The target is a nucleotidyltransferase domain-containing protein from Gammaproteobacteria.

Target sequence: MLQVNPQQWQIIQRILQQYLPGYAVWAFGSRVGGPCKPYSDLDVAIVGTQPLPLQLLAEVAEAFSESDLPWKVDLLDWATTSQVFRERILARKLVLQ

Starting minibinder sequence: QSRASRRGRRRYRPEEVYSDMREVLAEYVREHPKVSERSVERIMREYEEAVEEFGADALASDRFLRQVAFQLAFAYDGVSYQEQ

Predicted complex (target, then binder):
């Protein structure tokens, strides 16, 4: 279960749908079943087969930064992630879209 | 200049994130000595352009900076796409 409130979830969904409609996106890290503090970052993997263009990654980062979320959303480009770290994400992920 | 932080978070100045990005790239070059100075300059310019368009605060995280540096690996350092 993703450890966010319903209003935060609506913000996340809106941004993901607006900027990343063709991508699978997963949450991982502390908000997915880990020890979670109220201000823990949200870790998000953007799942594509090729590295994201820098401009797209920057635009999504800006959208989250300008949102009303009270913590940071930390974006991970799956295509550029090592196999070891990918395995850790796959072991405990939550599909967001 | 971006608006003052809505959540009380410190706003980054462009010079601060540029300095951080240069440090990340310098670390990358030490670990990957085949990287050309021209490739580093191009990635730095692309980062600077993104900061100008989207603001420094959104692009300041260590993970973001390292992902930008890793694009050097795909373009110029002999790291193949199959290694990811």
């Amino acid at each position: 279960m993703l450890q966010v409130n319903p209003q935060q979830w609506q913000i996340i969904q809106r941004i993901l749908q607006q900027y990343l409609p063709g991508y699978a996106v997963w949450a991982f890290g502390s908000r997915v079943g880990g020890p979670c503090k109220p201000y823990s970052d949200l870790d998000v993997a953007i799942v594509g087969t090729q590295p994201l263009p820098l401009q797209l990654l920057a635009e999504v980062a800006e959208a989250f930064s300008e949102s009303d979320l009270p913590w940071k959303v930390d974006l991970l480009d799956w295509a550029t992630t090592s196999q070891v770290f990918r395995e850790r994400i796959l072991a405990r992920k939550l599909v967001l879209q | 200049q971006s608006r003052a932080s809505r959540r009380g978070r410190r706003r980054y100045r462009p010079e601060e994130v540029y300095s951080d990005m240069r440090e990340v790239l310098a670390e990358y070059v030490r670990e990957h000595p085949k990287v050309s100075e021209r490739s580093v300059e191009r990635i730095m310019r692309e980062y600077e352009e993104a900061v100008e368009e989207f603001g420094a605060d959104a692009l300041a995280s260590d993970r973001f900076l390292r992902q930008v540096a890793f694009q050097l690996a795909f373009a110029y350092d002999g790291v193949s796409y199959q290694e990811q």

All structures and binding outcomes here are computed predictions, not experimental measurements.

The first design changes Phe70 to Arg in helix 5 of the binder, and predicted affinity is about the same. Phenylalanine rests against the target's Thr80, whereas arginine only grazes it, and contacts with target Gln55 and Leu76 drop away elsewhere. The aromatic ring seems to contribute little here. The starting sequence remains the working design.

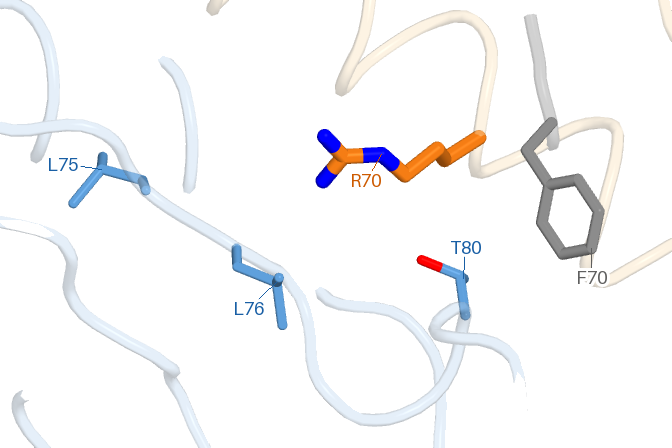
Phe70 to Arg, with the old side chain in gray, the new one in orange, and target Leu75, Leu76 and Thr80 in blue. These views use one predicted model apiece and draw its polar contacts as dashes; a bond that most other predictions lack is treated as absent in the text.

Phe54 to Asn in helix 3, together with Gln67 to Lys in helix 5, is strongly disfavored by the calculation. Binder Phe54 lies across Gln55, Ala58, Glu59 and Glu62 of a target helix, while binder Gln67 hydrogen-bonds to the target's strand backbone at Leu75 and Asp77. The variant has no reliable placement on the target. Asparagine lacks the ring's broad surface, and lysine cannot both donate and accept hydrogen bonds as an amide does, so either could be responsible.

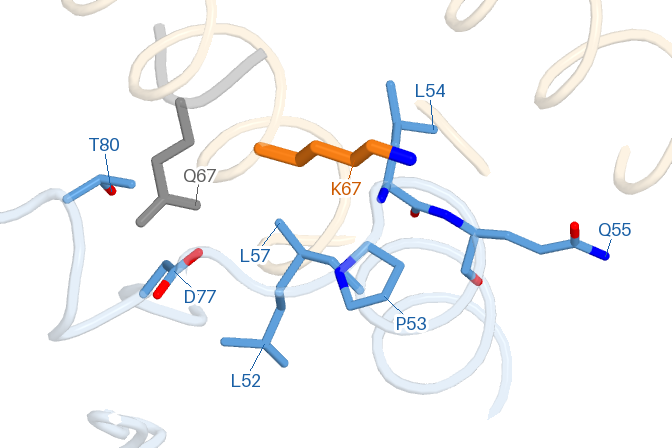
Gln67 to Lys, laid onto the working design's pose near target Leu57, Asp77 and Thr80.

Two substitutions in helix 3, Tyr47 to Leu and Ala50 to Val, give a much lower predicted affinity. Both original residues brush the target's Leu54, the alanine also approaching target Ala58, and the variant finds no convincing pose. Such light contacts do not explain the loss, though the changes may disturb the binder's own packing.

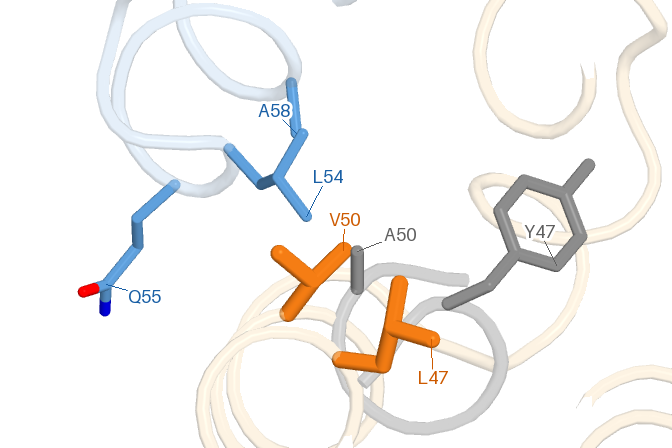
Tyr47 to Leu and Ala50 to Val, opposite target Leu54, Gln55 and Ala58.

With Arg6 to Met in helix 1 and Arg63 to Pro in helix 5, the design is far less likely to bind, by the model. Binder Arg6 only skims target Asp68, but binder Arg63 forms salt bridges with Asp43 and Asp74 on the target's strands. No dependable complex emerges. Proline removes that charge pairing and tends to disrupt helices, making it the likelier cause, although this pair does not separate the effects.

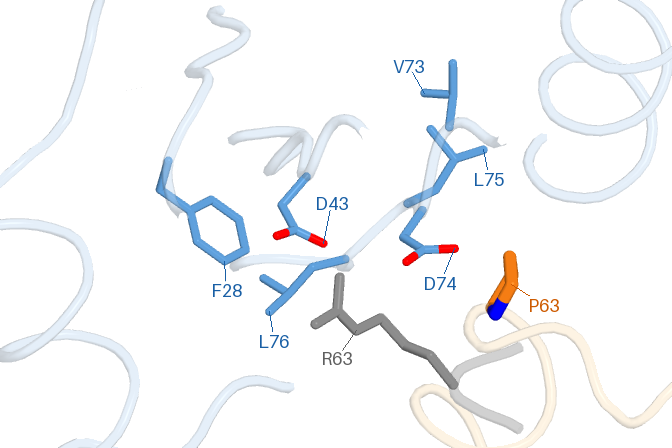
Arg63 to Pro, with target Phe28, Asp43, Asp74 and Leu76 nearby.

Changing Leu59 to Met in helix 4 lowers predicted affinity. The leucine sits against the target's helical Ala58, and with methionine the binding pose becomes uncertain. Both side chains are hydrophobic, which suggests that shape matters here and that the longer, more flexible methionine fits less well.

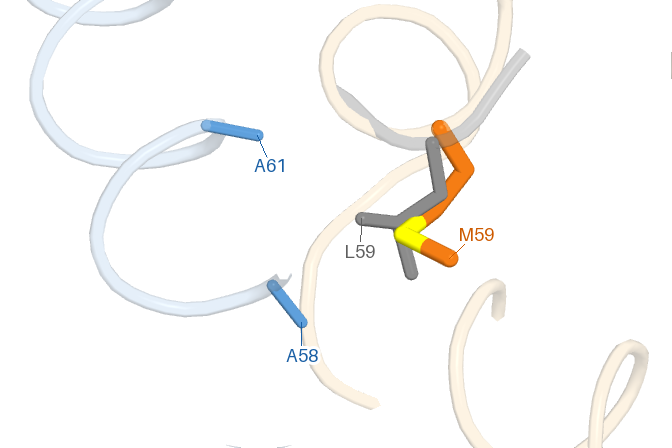
Leu59 to Met beside target Ala58 and Ala61.

Arg9 to Lys, in a binder loop, is strongly favored by the calculation. Arginine hydrogen-bonds to the backbone of target Ser65. Lysine reaches the backbone of target Phe64, Ser65, Ser67 and Leu69, and also leans on target Trp71. The target passes from helix to loop here, and lysine's compact ammonium group probably fits among the exposed carbonyl oxygens better than arginine's wide, flat guanidinium. Elsewhere, binder Arg7 gains contact with target Tyr39, while binder Phe74 leaves target Pro51. This becomes the working design.

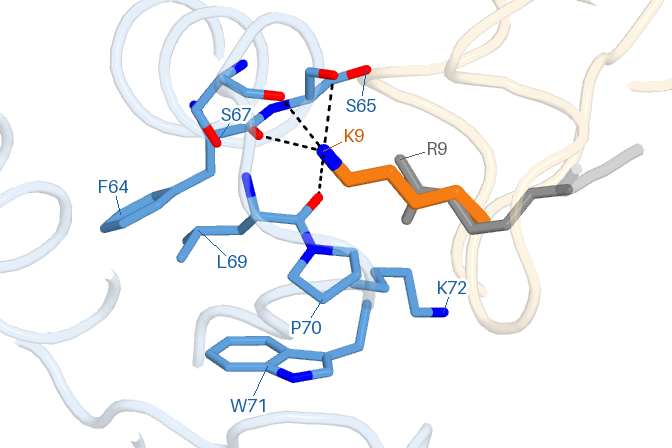
Arg9 to Lys among target Phe64, Ser65, Ser67, Leu69 and Trp71, with the old binder laid onto the new pose.

Predicted affinity is much lower when the next design changes Leu59 to Ile. Leucine's packing against target Ala58 gives way to an unreliable pose. Isoleucine is the same size but branches closer to the backbone, which may suit neither helix 4 nor this contact. As with methionine, hydrophobic character alone appears insufficient.

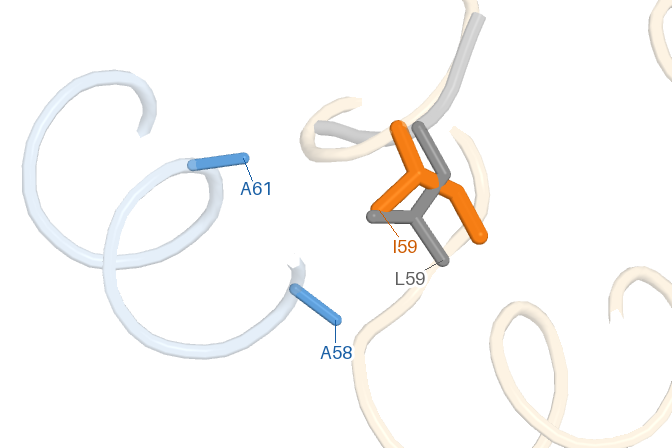
Leu59 to Ile facing target Ala58 and Ala61.

Returning Lys9 to Arg while changing Glu53 to Lys in helix 3 makes the design less likely to bind, by the model. The arginine holds no stable target contact, giving up lysine's backbone hydrogen bonds. At binder position 53, a hydrogen bond to target Gln55 becomes a faint touch on target Gln55 and Glu62. The pose shifts, restoring binder Phe74 against target Pro51 but separating binder Ser61 from target Asp74 and binder Phe64 from target Leu54. Both substitutions may contribute.

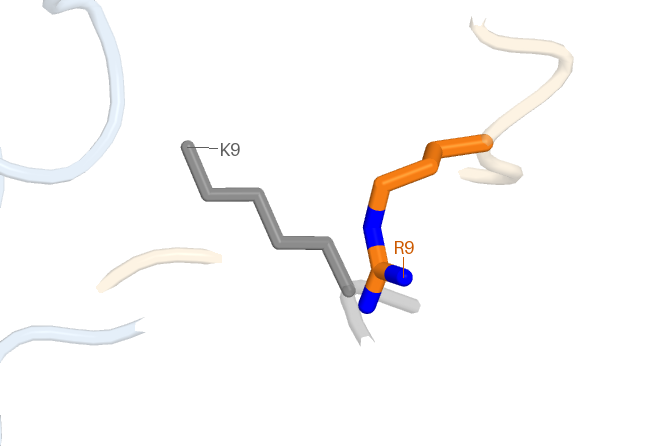
Lys9 to Arg, with the old binder laid onto the new pose and no target residue close enough to draw.

The calculation strongly disfavors Lys9 to Leu combined with Ser61 to Ile, both in binder loops. The lysine hydrogen-bonds to the target backbone around Ser65, and the serine to target Asp74. Neither hydrocarbon replacement can make a side-chain hydrogen bond, which plausibly explains why no clear binding mode is found.

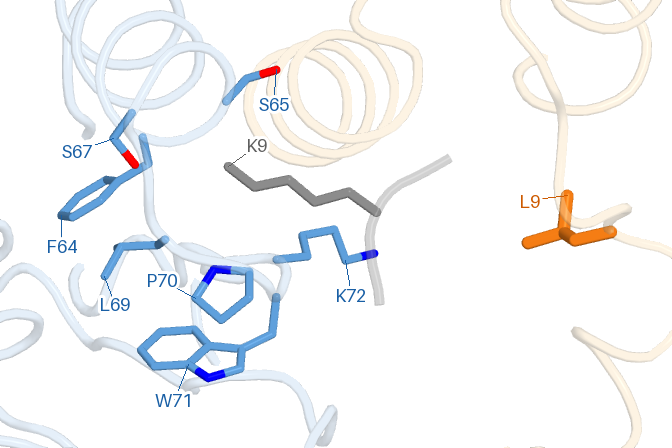
Lys9 to Leu, laid onto the working design's pose near target Phe64, Ser65, Ser67, Leu69 and Trp71.

Arg63 to Pro, now made alone, gives a far lower predicted affinity. The arginine pairs with target Asp43 and Asp74 and lies against target Leu76, whereas the proline variant cannot be placed with confidence. This substitution is therefore damaging without any change at binder Arg6, though lost charge and helix distortion both remain possible reasons.

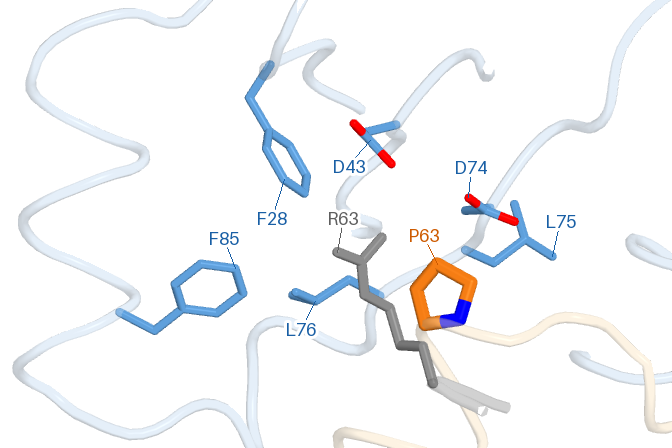
Arg63 to Pro opposite target Asp43, Asp74, Leu76 and Phe85.

Phe70 to Ala in helix 5 and Glu83 to Leu in the C-terminal loop make the design far more likely to bind, by the model. Binder position 70 only grazes target Thr80, both before and after. Binder Glu83 has no lasting target contact, but leucine there nestles against target Thr80, and its backbone hydrogen-bonds to the backbone of target Thr80 and Ser82. The nonpolar side chain may help settle the tail where those bonds can form, although neither substitution is tested alone. Both join Lys9 in the working design.

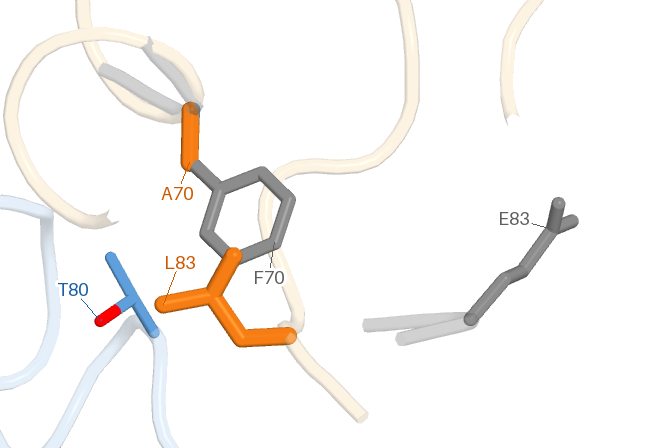
Phe70 to Ala and Glu83 to Leu around target Thr80, with the old binder laid onto the new pose.

Pairing Lys9 to His with Leu59 to Glu sends predicted affinity sharply lower. The variant has no trustworthy pose. Histidine is shorter than lysine and usually uncharged, so it probably serves the target carbonyls around Ser65 poorly, while glutamate brings a charge to the nonpolar contact with target Ala58. Their shares of the loss are unknown.

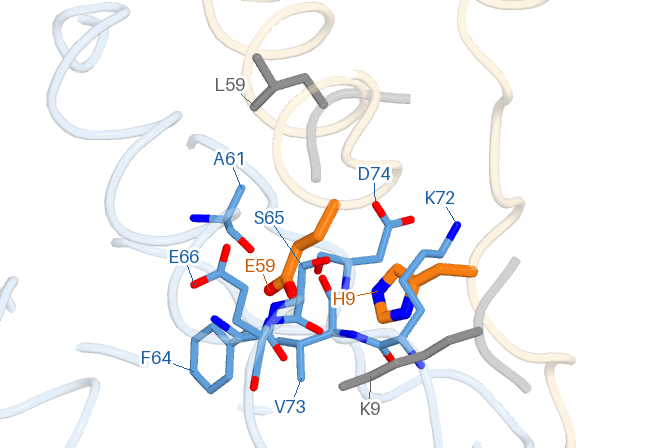
Lys9 to His and Leu59 to Glu, laid onto the working design's pose near target Ala61, Phe64 and Ser65.

Asp57 to Ser in helix 4 is neither favored nor disfavored by the calculation. Either residue makes only glancing contact with target Ser65, and the loss of packing between binder Ala58 and target Ala61 has no evident cost. The negative charge seems dispensable at this peripheral position. The working design keeps Asp57.

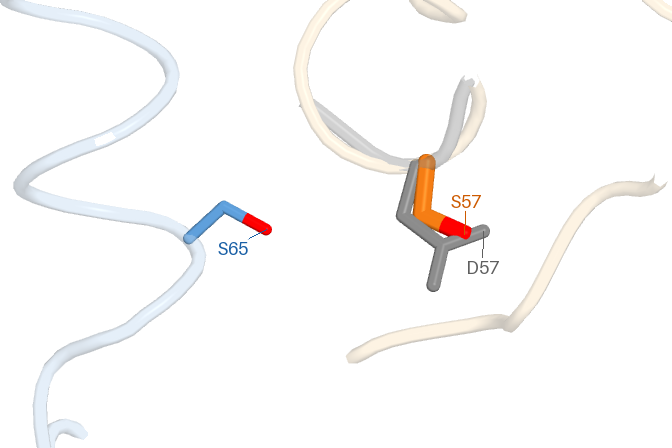
Asp57 to Ser next to target Ser65.

A design carrying Gln67 to Trp and Gln71 to Gly, both in helix 5, is much less likely to bind, by the model. Binder Gln67 bonds to the backbone of target Leu75 and Asp77 and fits against target Leu76, while binder Gln71 rests on target Pro51. The variant's position on the target is unresolved. Bulky tryptophan cannot reproduce the amide's bonding pattern, and glycine removes a side chain while tending to loosen a helix, so either may matter.

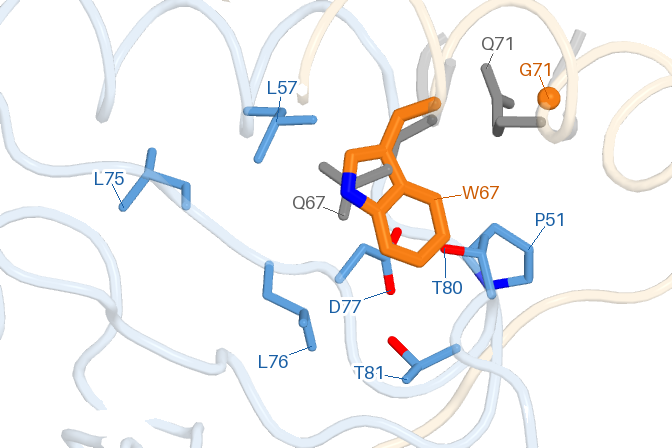
Gln67 to Trp and Gln71 to Gly, laid onto the working design's pose by target Pro51, Leu75, Leu76 and Asp77.

Arg63 to Trp is strongly disfavored by the calculation. Tryptophan still contacts target Asp74 and adds a hydrogen bond to the backbone of target Leu75, but the salt bridges are gone. The pose shifts: binder Phe74 meets target Pro51 and Thr80, while binder Lys9 loses its hold on target Phe64, Ser65 and Trp71. Taken with the proline result, this suggests that the target's aspartates need a positive partner, which the new contacts cannot replace.

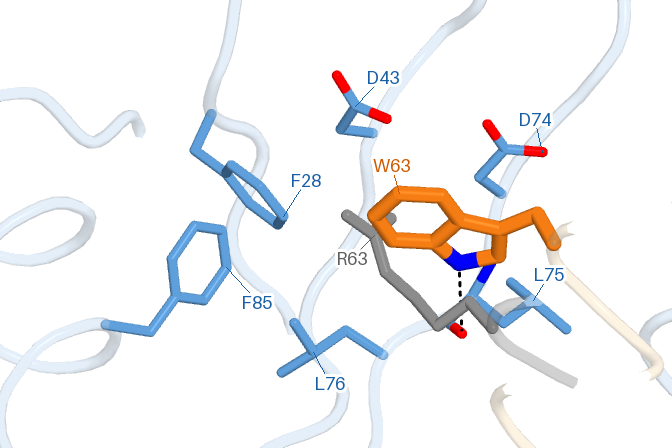
Arg63 to Trp among target Phe28, Asp43, Asp74, Leu75 and Leu76.

Predicted affinity is far lower with Val68 to Met and Ala70 to Lys, both in helix 5. The valine packs against target Leu54 and the alanine scarcely reaches target Thr80, while the variant yields no credible complex. Since arginine is tolerated at binder position 70 in the starting design, crowding by methionine is a reasonable suspicion, but the pair does not establish it.

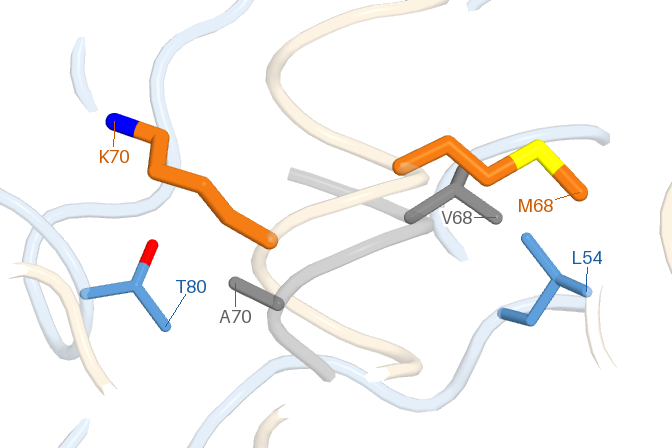
Val68 to Met and Ala70 to Lys, with target Leu54 and Thr80.

In the binder's tail, Tyr81 to Trp and Gln84 to Arg leave the design much less likely to bind, by the model. The tyrosine lies against target Pro51, Ala79 and Thr80, whereas tryptophan keeps no consistent contact. Binder position 84 merely trades a light touch on target Ser82 for one on target Phe85. The larger ring may not fit the tyrosine's site, though the arginine could also play a part.

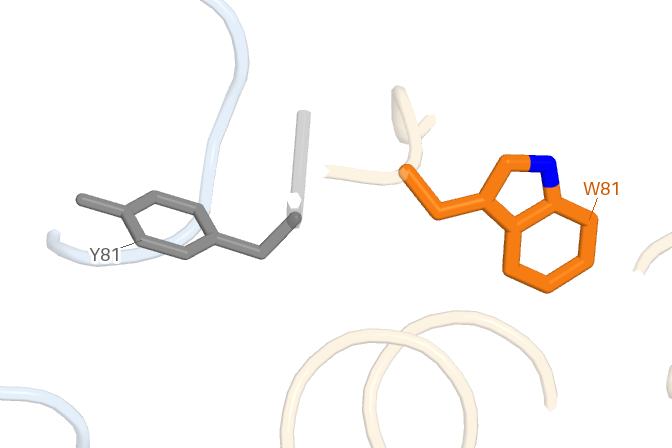
Tyr81 to Trp, with the old binder laid onto the new pose and no target residue near enough to show.

Glu46 to Phe in helix 3, made with the loop substitution Ser61 to Asp, is heavily disfavored by the calculation. The glutamate only brushes target Leu54, and the serine hydrogen-bonds to target Asp74. No well-defined pose remains. An aspartate would be expected to repel target Asp74, but its effect cannot be separated from that of the new phenylalanine.

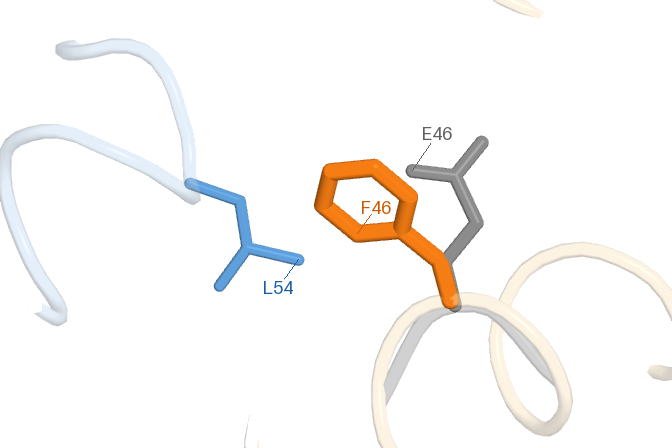
Glu46 to Phe, laid onto the working design's pose beside target Leu54.

Changing Phe54 to Arg makes predicted affinity much lower. The phenylalanine covers target Gln55, Ala58, Glu59 and Glu62, and the arginine variant has no reliable binding mode. Although the glutamates might seem to invite a positive charge, the surface formed by target Ala58 and its neighbors' carbon chains apparently suits a flat, nonpolar ring better.

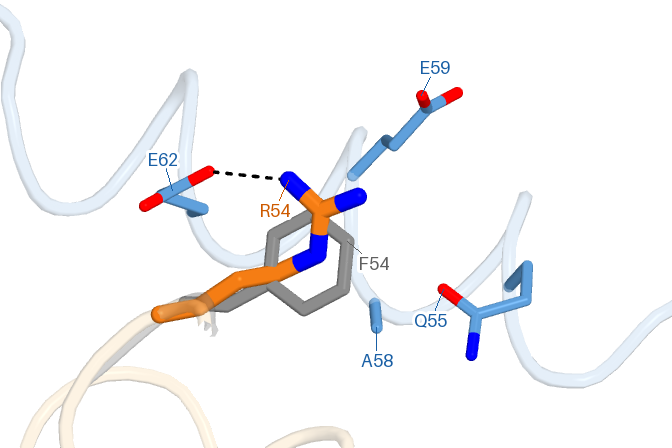
Phe54 to Arg across from target Gln55, Ala58, Glu59 and Glu62.

The best design overall carries Arg9 to Lys, Phe70 to Ala and Glu83 to Leu. Its predicted affinity is far higher than that of the start, and its interface is modelled with confidence.

Final sequence: QSRASRRGKRRYRPEEVYSDMREVLAEYVREHPKVSERSVERIMREYEEAVEEFGADALASDRFLRQVAAQLAFAYDGVSYQLQ

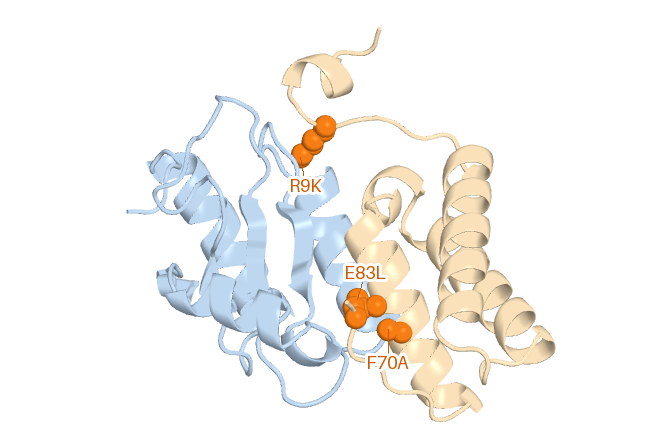
The whole final complex, with the target in pale blue, the binder in pale orange, and the substituted Lys9, Ala70 and Leu83 side chains as orange spheres.

The predictions favor a binder with specific positive side chains at separate sites. Lysine at position 9 engages the target backbone from Phe64 to Leu69, where arginine does much less well. Arginine at position 63 pairs with target Asp43 and Asp74. Nearby, the binder's Ser61 bonds to target Asp74 and its Gln67 to the target's strand backbone, although the case for keeping these neutral polar residues rests on paired substitutions.

Along the target helix from Leu54 to Glu62, the predictions favor closely fitted nonpolar packing from binder Phe54 and Leu59, supported by binder Ala50, Ala58, Phe64 and Val68. Around target Thr80, they favor a tail bearing Tyr81 and Leu83, the latter tested only alongside binder Ala70. Binder positions 57 and 70 tolerate some variation. The changes to avoid, by the model, are replacing Lys9, putting proline or tryptophan at position 63, introducing arginine at position 54, and exchanging Leu59 even for a similar hydrophobic residue.